# Interface edits in a minibinder against a Pantoea DjlA domain protein

The target was a co-chaperone DjlA N-terminal domain-containing protein from Pantoea, possibly a single domain of it.

Target sequence: MDHLEITHNQEFAFAAVAAMSLVSFATGPQTENELEEIYIQLHDSRRLIQEIEFSLEALDEVKERLQLNYPDAQEAILSDLGRMELDHEEAVEIVNMALDVVKSNKDVEPEKMDVISGLCKVLNLYSEQFNFIT

Starting binder, 90 residues: SSGDEAAARELARRVLSRGDMRGLHYVILVLAARGFSLEEIAEIIKEVLDEIGGPDAEFQKRVIERIAERAKRNPESREILRRIAEAYRQ

In silico complex, binder last:
Amino acid sequence: MDHLEITHNQEFAFAAVAAMSLVSFATGPQTENELEEIYIQLHDSRRLIQEIEFSLEALDEVKERLQLNYPDAQEAILSDLGRMELDHEEAVEIVNMALDVVKSNKDVEPEKMDVISGLCKVLNLYSEQFNFIT
Amino acid sequence: SSGDEAAARELARRVLSRGDMRGLHYVILVLAARGFSLEEIAEIIKEVLDEIGGPDAEFQKRVIERIAERAKRNPESREILRRIAEAYRQ
Repeated sequence: MDHLEITHNQEFAFAAVAAMSLVSFATGPQTENELEEIYIQLHDSRRLIQEIEFSLEALDEVKERLQLNYPDAQEAILSDLGRMELDHEEAVEIVNMALDVVKSNKDVEPEKMDVISGLCKVLNLYSEQFNFIT
Repeated sequence: SSGDEAAARELARRVLSRGDMRGLHYVILVLAARGFSLEEIAEIIKEVLDEIGGPDAEFQKRVIERIAERAKRNPESREILRRIAEAYRQ
């Protein structure tokens, strides 16, 4: 059984944490810069800090799933995101958070930008509206 | 008061000695609820992490420094912390 009776704010927190983690593990182990950025987002985002305990637990859960089998976890996460009732502002915030994680590294890897594009697709956003240039 | 600050440091020592990020975020929120500013919280945490030492403590110091620095540039972040602190007091 998935999460029983989670709030909309908790749903958003999972989505944001999952999106950031997905890009950070896309090419192998998560970098220290990416992890720093994720933790900073947990505190800097109005929506995430309100759900900080849930967000931290979700972060650990998603990390375990991605480390176990990235392709399976990616498919499940993207499917979950596509079914969520996120409004446009929430979806844009999630993609920007994930993009900030990608940009935390000195060199932006194309595989991570492919993940960003996949996020845009399941969230019904146009990838062209985001600044992919570092 | 100096007694409040001493209690804050003792809490930070006990929690941060675990070396995990859950502890770091917990200390930030609890100290905010006790009325410390983010600048005061960052100073207390960094002093305690200096005492603890090690790679986990160094990582946590970078995180708290960046959280505090972003709050200087983002008034919305300061307001969010204030609202959470008010909720914790009630």

The site was a helical surface on which target Leu35, Tyr39, Ile40, Leu42, His43, Ile49, Ile52 and Leu56 offered aliphatic and aromatic packing. Its charge was mostly negative, from Glu32, Glu36, Glu37, Asp44, Glu53, Glu57 and Asp60, with Arg46 the exception. The starting binder faced it with helices 2, 4 and 5.

All structures and binding outcomes here were predicted by computer, not measured. Each mutant was made from the best design so far and compared with it, and its edits were carried forward only where stated.

(1) M21V+N74K changed binder Met21, which lay against target Tyr39, and Asn74, a loop residue with no steady target contact. Predicted binding was lower. Val21 still met the tyrosine and Lys74 found no partner, while binder Phe59 lost target Glu32. The shorter, branched valine may have covered the tyrosine ring less well.

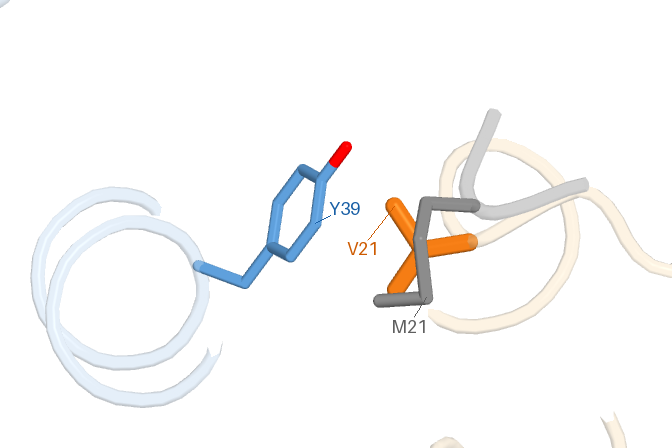
M21V beside target Tyr39, with the old side chain gray, the new one orange and target residues blue. Throughout, dashed lines are the polar contacts of just the one model drawn; only those that persist from model to model count as bonds in the text.

(2) R66F+R70N replaced two helix 4 arginines that rested on target Ile40. Arg66 formed salt bridges with target Glu36 and Glu37, and Arg70 with Glu37 and Asp44. The mutant was predicted to rank far below the best design so far. It could not be placed reliably on the target, plausibly because neutral side chains could not replace those charge pairs.

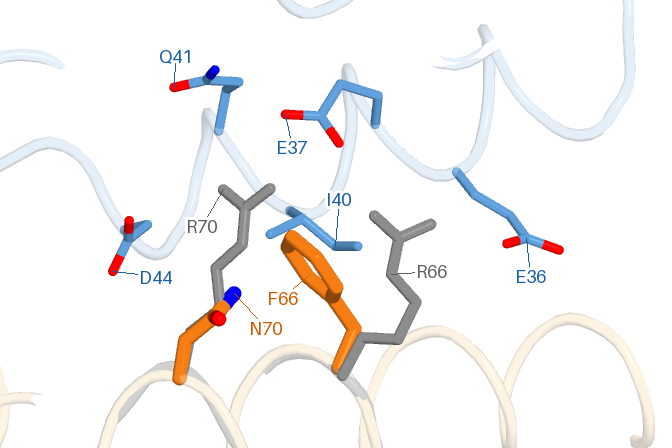
R66F+R70N overlaid on the earlier pose, near target Glu36, Glu37, Ile40 and Asp44.

(3) R66Y+R70A+L81I altered the same salt-bridging arginines and binder Leu81, which contacted target His43. The mutant was expected to bind far less avidly. Again no dependable binding geometry emerged. The loss of two positive charges, shared with mutant 2, was the likeliest cause.

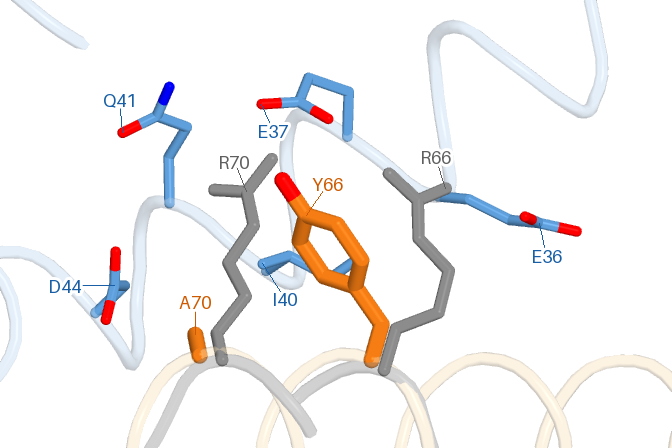
R66Y+R70A overlaid on the earlier pose, near target Glu36, Glu37, Ile40 and Asp44.

(4) V30A+K46A+R83E changed binder residues in helices 2, 3 and 5, none in steady contact with the target. Introducing them increased predicted affinity, and all three were kept. Neither alanine engaged the target, Glu83 grazed target Arg46, and binder His25 gained packing and a hydrogen bond with target His43. Reversing a positive charge near the target arginine may have helped, although that edit was not isolated.

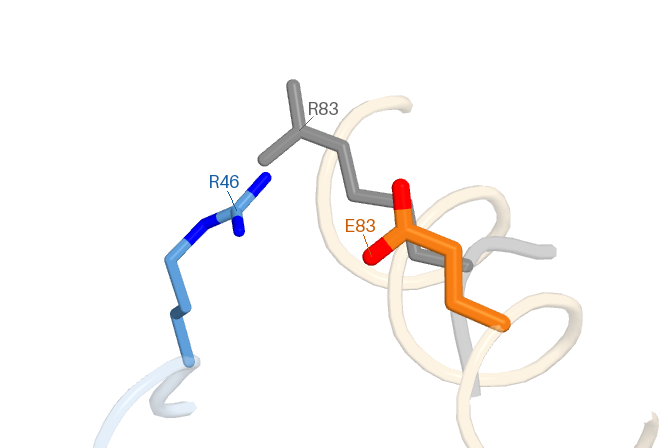
R83E beside target Arg46.

(5) F59I+I80P+Y88I replaced binder Phe59, which covered target Glu32, Leu35, Glu36 and Tyr39; Ile80, which met target Arg46 and Ile49; and Tyr88, which brushed target Glu53. On this prediction, the edits would weaken binding. Ile59 retained only Glu32, Pro80 only Arg46, and Ile88 no steady partner. Losing the broad ring probably cost packing, and proline may have disturbed helix 5.

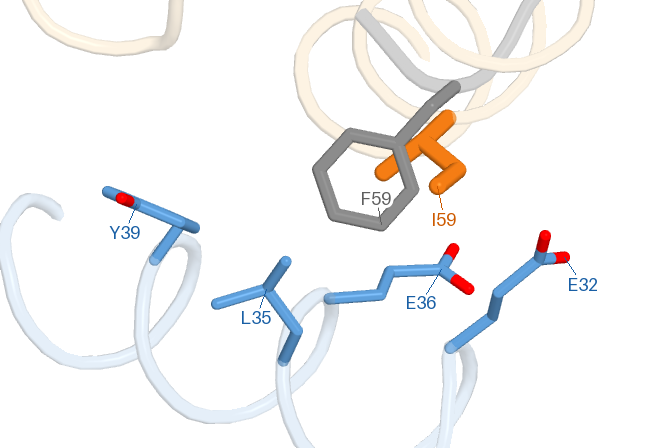
F59I with target Glu32, Leu35, Glu36 and Tyr39.

(6) I28V+I80M+L81S changed binder Ile28, which lay on target His43, and Ile80 and Leu81, which shared target Ile49, with Ile80 also reaching target Arg46. Computed binding was lower. Val28 scarcely reached His43, Met80 shifted to target Asp44, and Ser81 disengaged. Binder His25 also lost target His43, and binder Arg22 its salt bridge to target Asp60, suggesting that reduced nonpolar bulk had unsettled helix 2.

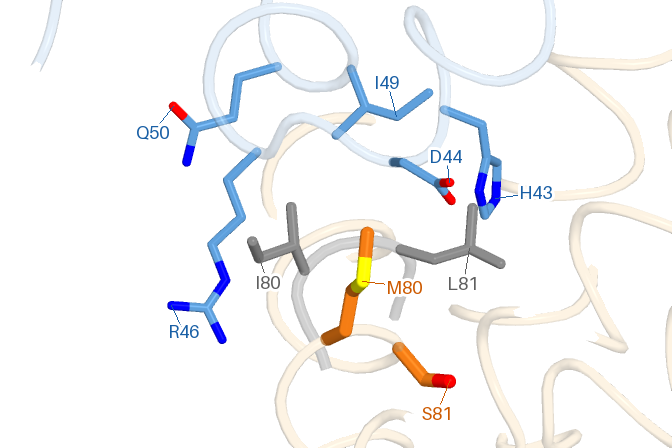
I80M+L81S with target His43, Asp44, Arg46 and Ile49.

(7) H25A+E83H replaced binder His25, which hydrogen-bonded to target His43 and packed against it and Leu56, and Glu83, at the edge of target Arg46. The mutant's predicted binding ranked below that of the best design so far. Ala25 only skimmed target His43, Ile52 and Leu56, and His83 had no lasting contact. A methyl group was probably too small for this patch.

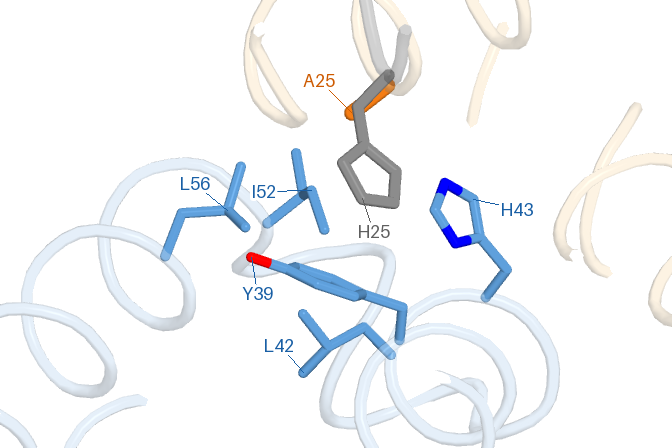
H25A with target His43, Ile52 and Leu56.

(8) M21R+R22S+I67A changed binder Met21, on target Tyr39; Arg22, paired with target Asp60; and Ile67, on target Ile40 and His43. The mutant was expected to bind much less avidly. Arg21 left Tyr39 and took over the Asp60 salt bridge, Ser22 grazed target Leu56, and Ala67 hardly reached its former partners. The relocated charge pair apparently could not offset the lost packing.

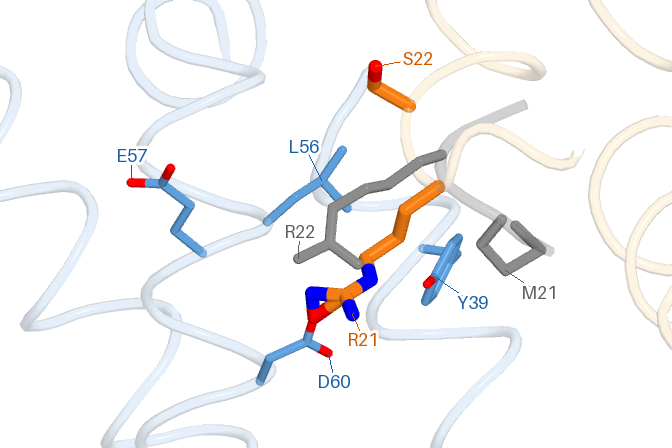
M21R+R22S with target Tyr39, Leu56, Glu57 and Asp60.

(9) F59Y+R66L+I80Q altered binder Phe59, on the target patch around Leu35; Arg66, paired with target Glu36 and Glu37; and Ile80, on target Arg46 and Ile49. Introducing the edits decreased modelled affinity. Tyr59 held only target Glu36 and Tyr39, Leu66 packed against target Glu36 and Ile40 without salt bridges, and Gln80 lost Ile49. These losses seemed to outweigh a new hydrogen bond from binder Asn74 to target Asp44.

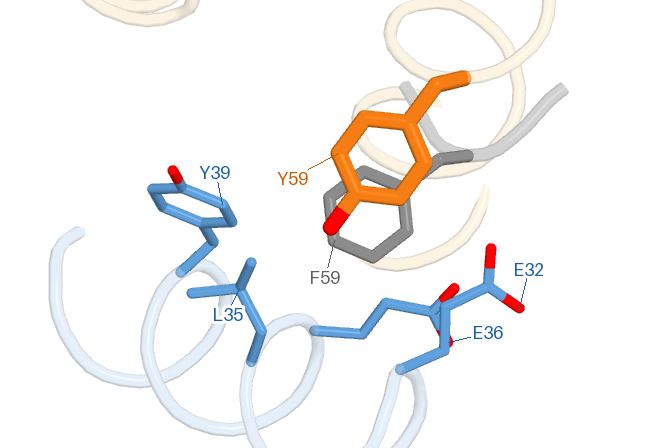
F59Y with target Glu32, Leu35, Glu36 and Tyr39.

(10) R70E+I80K+E83N replaced binder Arg70, which paired with target Glu37 and lay on Ile40 and Asp44, along with Ile80 and Glu83, both beside target Arg46. On this prediction, binding would be far weaker. Glu70 sat close to the like-charged Asp44, Lys80 only brushed Arg46, and Asn83 made no steady contact. Repulsion in place of a salt bridge probably contributed, as may a lysine next to the target arginine.

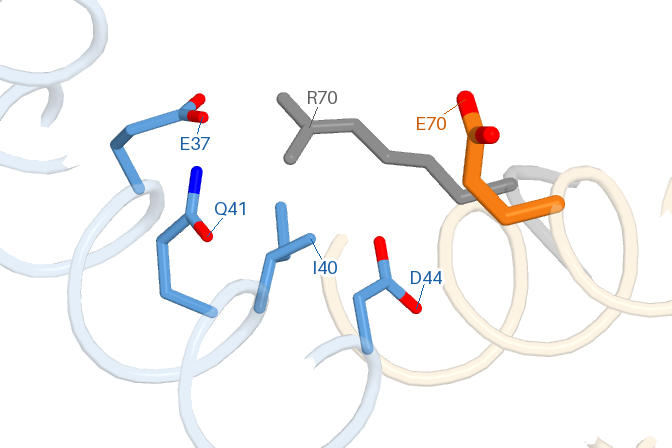
R70E with target Glu37, Ile40, Gln41 and Asp44.

(11) F59H+Y88H put histidines in place of binder Phe59, which spanned target Glu32, Leu35, Glu36 and Tyr39, and Tyr88, in light contact with target Glu53. Predicted binding was far lower. His59 kept Leu35 and Glu36, hydrogen-bonding to the latter, but lost Glu32 and Tyr39, while His88 disengaged. A smaller, polar ring appeared to be a poor substitute for phenylalanine despite the added bond.

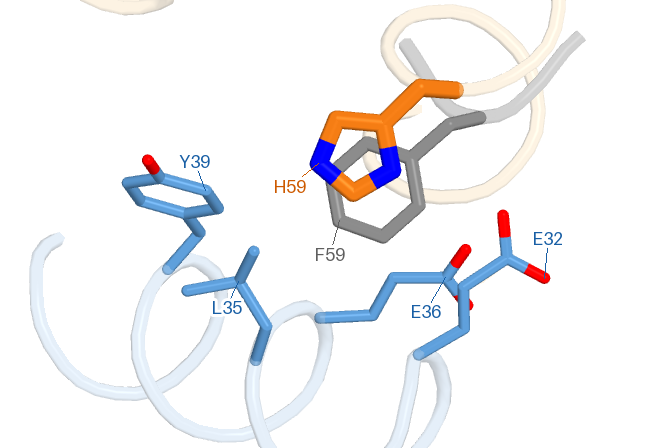
F59H with target Glu32, Leu35, Glu36 and Tyr39.

(12) R22G+I67P+L81E changed binder Arg22, paired with target Asp60; Ile67, on target Ile40 and His43; and Leu81, on target Ile49. The mutant was computed to rank far below the best design so far. Its position on the target was too uncertain to assign contacts. Glycine and proline tend to destabilize helices and glutamate suits nonpolar surroundings poorly, so any of the three could have contributed.

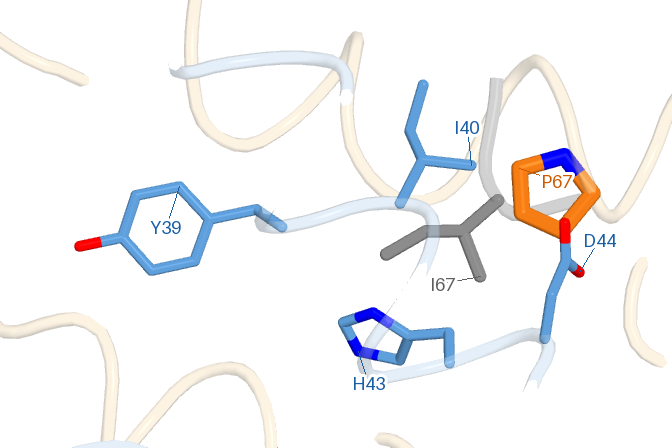
I67P with target Tyr39, Ile40, His43 and Asp44.

(13) M21R+H25L+I67A altered binder Met21, on target Tyr39; His25, on target His43 and Leu56; and Ile67, on target Ile40 and His43. The mutant was expected to bind less avidly. Arg21 stayed on Tyr39, Leu25 traded the histidine's partners for target Tyr39, Leu42 and Ile52, and Ala67 kept only His43. The missing hydrogen bond at position 25 and the smaller side chain at 67 may both have mattered.

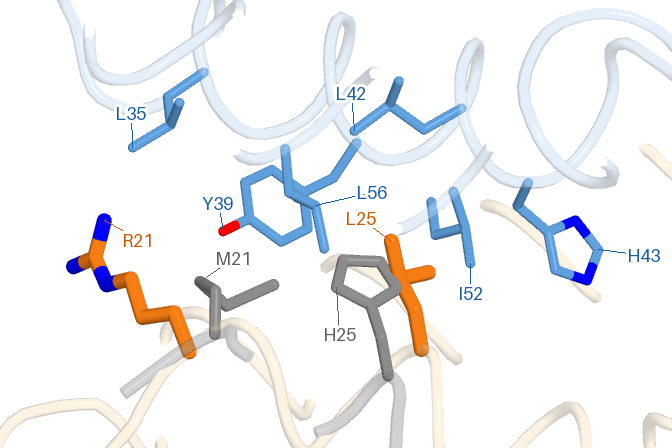
H25L+M21R with target Tyr39, Leu42, His43 and Ile52.

(14) M21P+H25F+S77A changed binder Met21, on target Tyr39; His25, on target His43 and Leu56; and Ser77, which skimmed target His43 and Asp44. Introducing the edits increased predicted affinity, and they were carried forward. Phe25 spread across target Tyr39, Leu42, His43, Ile52 and Leu56, Pro21 retained Tyr39, and Ala77 grazed Asp44. Binder Arg22 added a salt bridge to target Glu57. The large nonpolar ring probably more than repaid the lost hydrogen bond, though its share could not be separated.

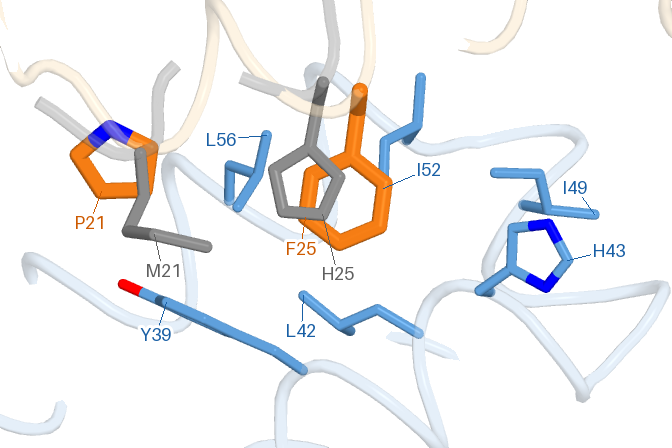
H25F+M21P with target Tyr39, Leu42, His43, Ile52 and Leu56.

(15) F59W+L81V+E83R replaced binder Phe59, on target Leu35, Glu36 and Tyr39; Leu81, just reaching target His43; and Glu83, by then salt-bridged to target Arg46. On this prediction, the edits would make binding much weaker. Val81 packed against His43, but Trp59 lost Glu36, Arg83 had no steady partner, and binder Arg70 lost its bridge to target Glu37. Charge repulsion at 83 and excess bulk at 59 were both plausible causes.

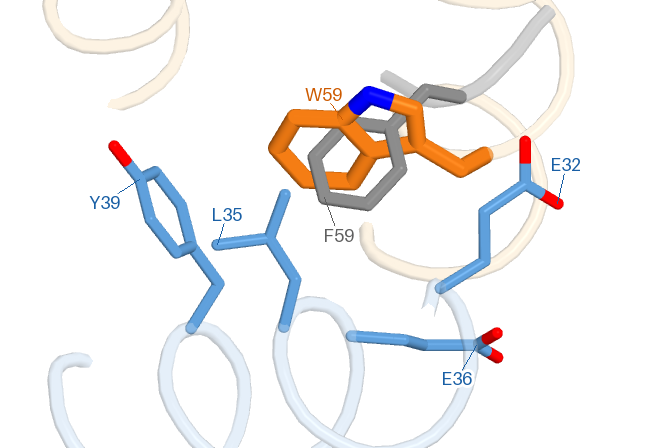
F59W with target Glu32, Leu35, Glu36 and Tyr39.

(16) F59L+V63H+E83W changed binder Phe59 and Val63, which shared target Glu36 and Tyr39, and Glu83, the partner of target Arg46. Modelled binding was far lower. No reliable complex was obtained. The edits may have spoiled the fit of adjacent turns of helix 4 while removing a charge pair from helix 5.

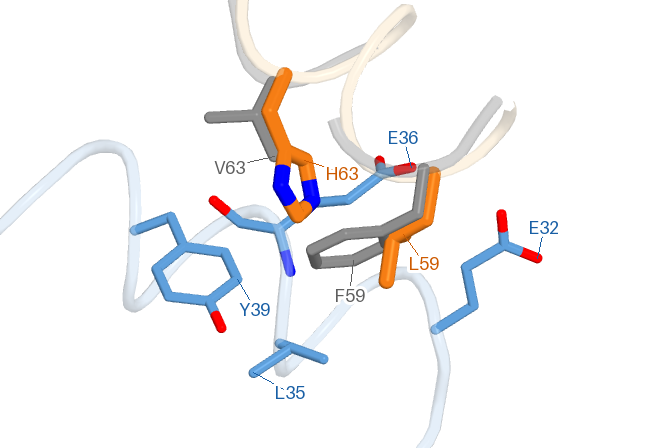
F59L+V63H with target Glu32, Leu35, Glu36 and Tyr39.

(17) R22N+R70L+I80Q replaced binder Arg22, bridged to target Glu57 and Asp60; Arg70, bridged to target Glu37 and Asp44; and Ile80, on target Arg46. The prediction ranked the mutant far below the best design so far. Its placement was unresolved, consistent with a need for positive charge opposite the target's acidic clusters.

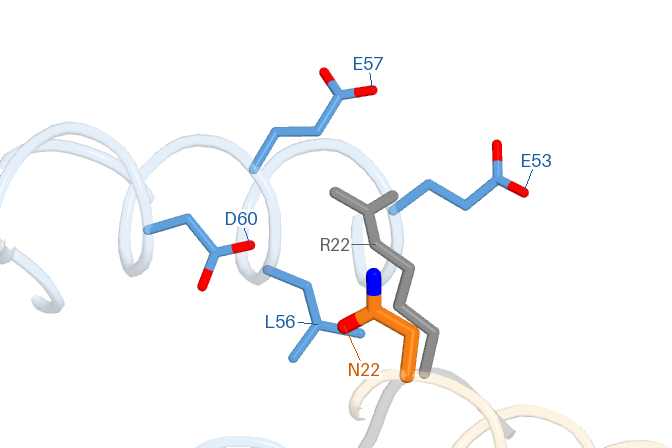
R22N overlaid on the earlier pose, near target Leu56, Glu57 and Asp60.

(18) A7P+P21M changed binder Ala7, in helix 1 without steady target contact, and returned Pro21, on target Tyr39, to methionine. The mutant was expected to bind more avidly, and both edits were kept. Met21 held Tyr39 and Pro7 stayed off the interface. Binder Phe25 gained target Ile49, while binder Ile28 lost target His43 and binder Arg70 its bridge to target Asp44. These mixed changes did not clearly explain the gain.

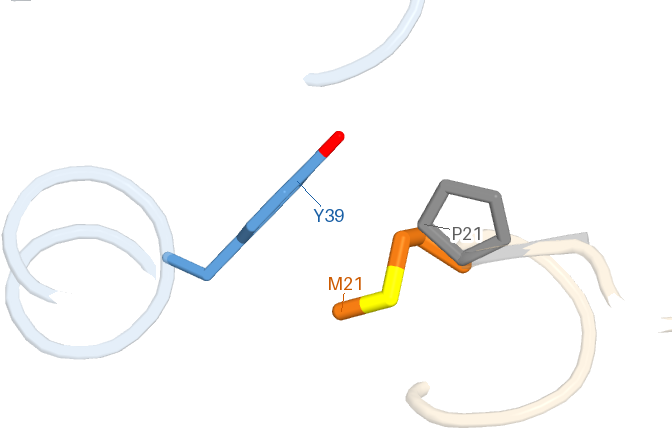
P21M beside target Tyr39.

(19) M21R+F25L replaced binder Met21, on target Tyr39, and Phe25, which covered target Tyr39, Leu42, His43, Ile49, Ile52 and Leu56. Introducing the pair decreased predicted affinity. Arg21 left the tyrosine for a salt bridge with target Glu32, and Leu25 retained only Tyr39, Leu42 and Ile52. Reduced nonpolar coverage was the likely reason.

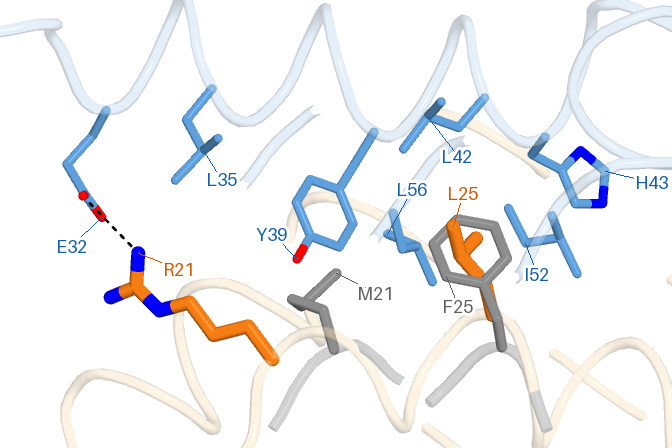
F25L+M21R with target Glu32, Tyr39, Leu42, His43, Ile52 and Leu56.

The best design overall was mutant 18, which differed from the start by A7P+H25F+V30A+K46A+S77A+R83E. Its predicted binding was far better than that of the start, and its interface was modelled with confidence.

Final sequence: SSGDEAPARELARRVLSRGDMRGLFYVILALAARGFSLEEIAEIIAEVLDEIGGPDAEFQKRVIERIAERAKRNPEAREILREIAEAYRQ

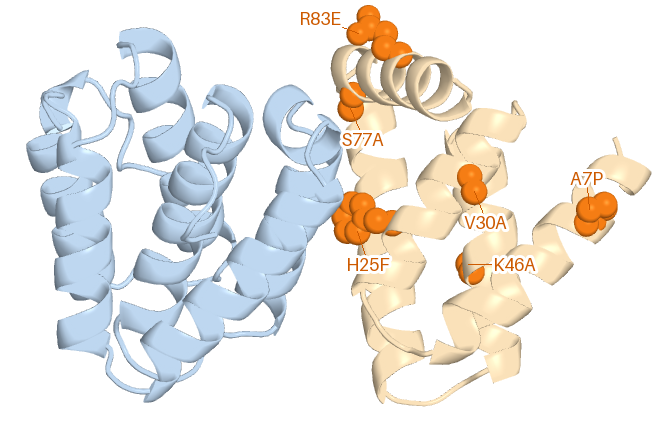
The final complex, with the target pale blue, the binder pale orange and side chains that differ from the start as orange spheres.

Because every mutant combined edits, the preferences at single positions remained inferences. At the center of the site, the predictions favored broad nonpolar packing. Binder Phe25 covered more of the target surface between Tyr39 and Leu56 than histidine, leucine or alanine did. Binder Phe59 suited target Leu35, Glu36 and Tyr39, and mutants with isoleucine, leucine, histidine, tyrosine or tryptophan there all ranked lower. Supporting contacts came from binder Met21 and Val63 on target Tyr39, Ile67 on target Ile40 and His43, Ile80 on target Arg46, and Leu29 and Ile84 on target Ile49.

Around this core, the predictions favored complementary charge: binder Arg62, Arg66 and Arg70 opposite the target's Glu32, Glu36 and Glu37 cluster, and binder Glu83 opposite target Arg46. They also favored keeping binder Arg22 near target Glu57 and Asp60, although in the final model it only packed against target Leu56. They disfavored mutants that removed the positive charge at binder positions 22, 66 or 70, placed arginine at 21, or exchanged nonpolar interface residues in helices 4 and 5 for alanine, proline or polar side chains.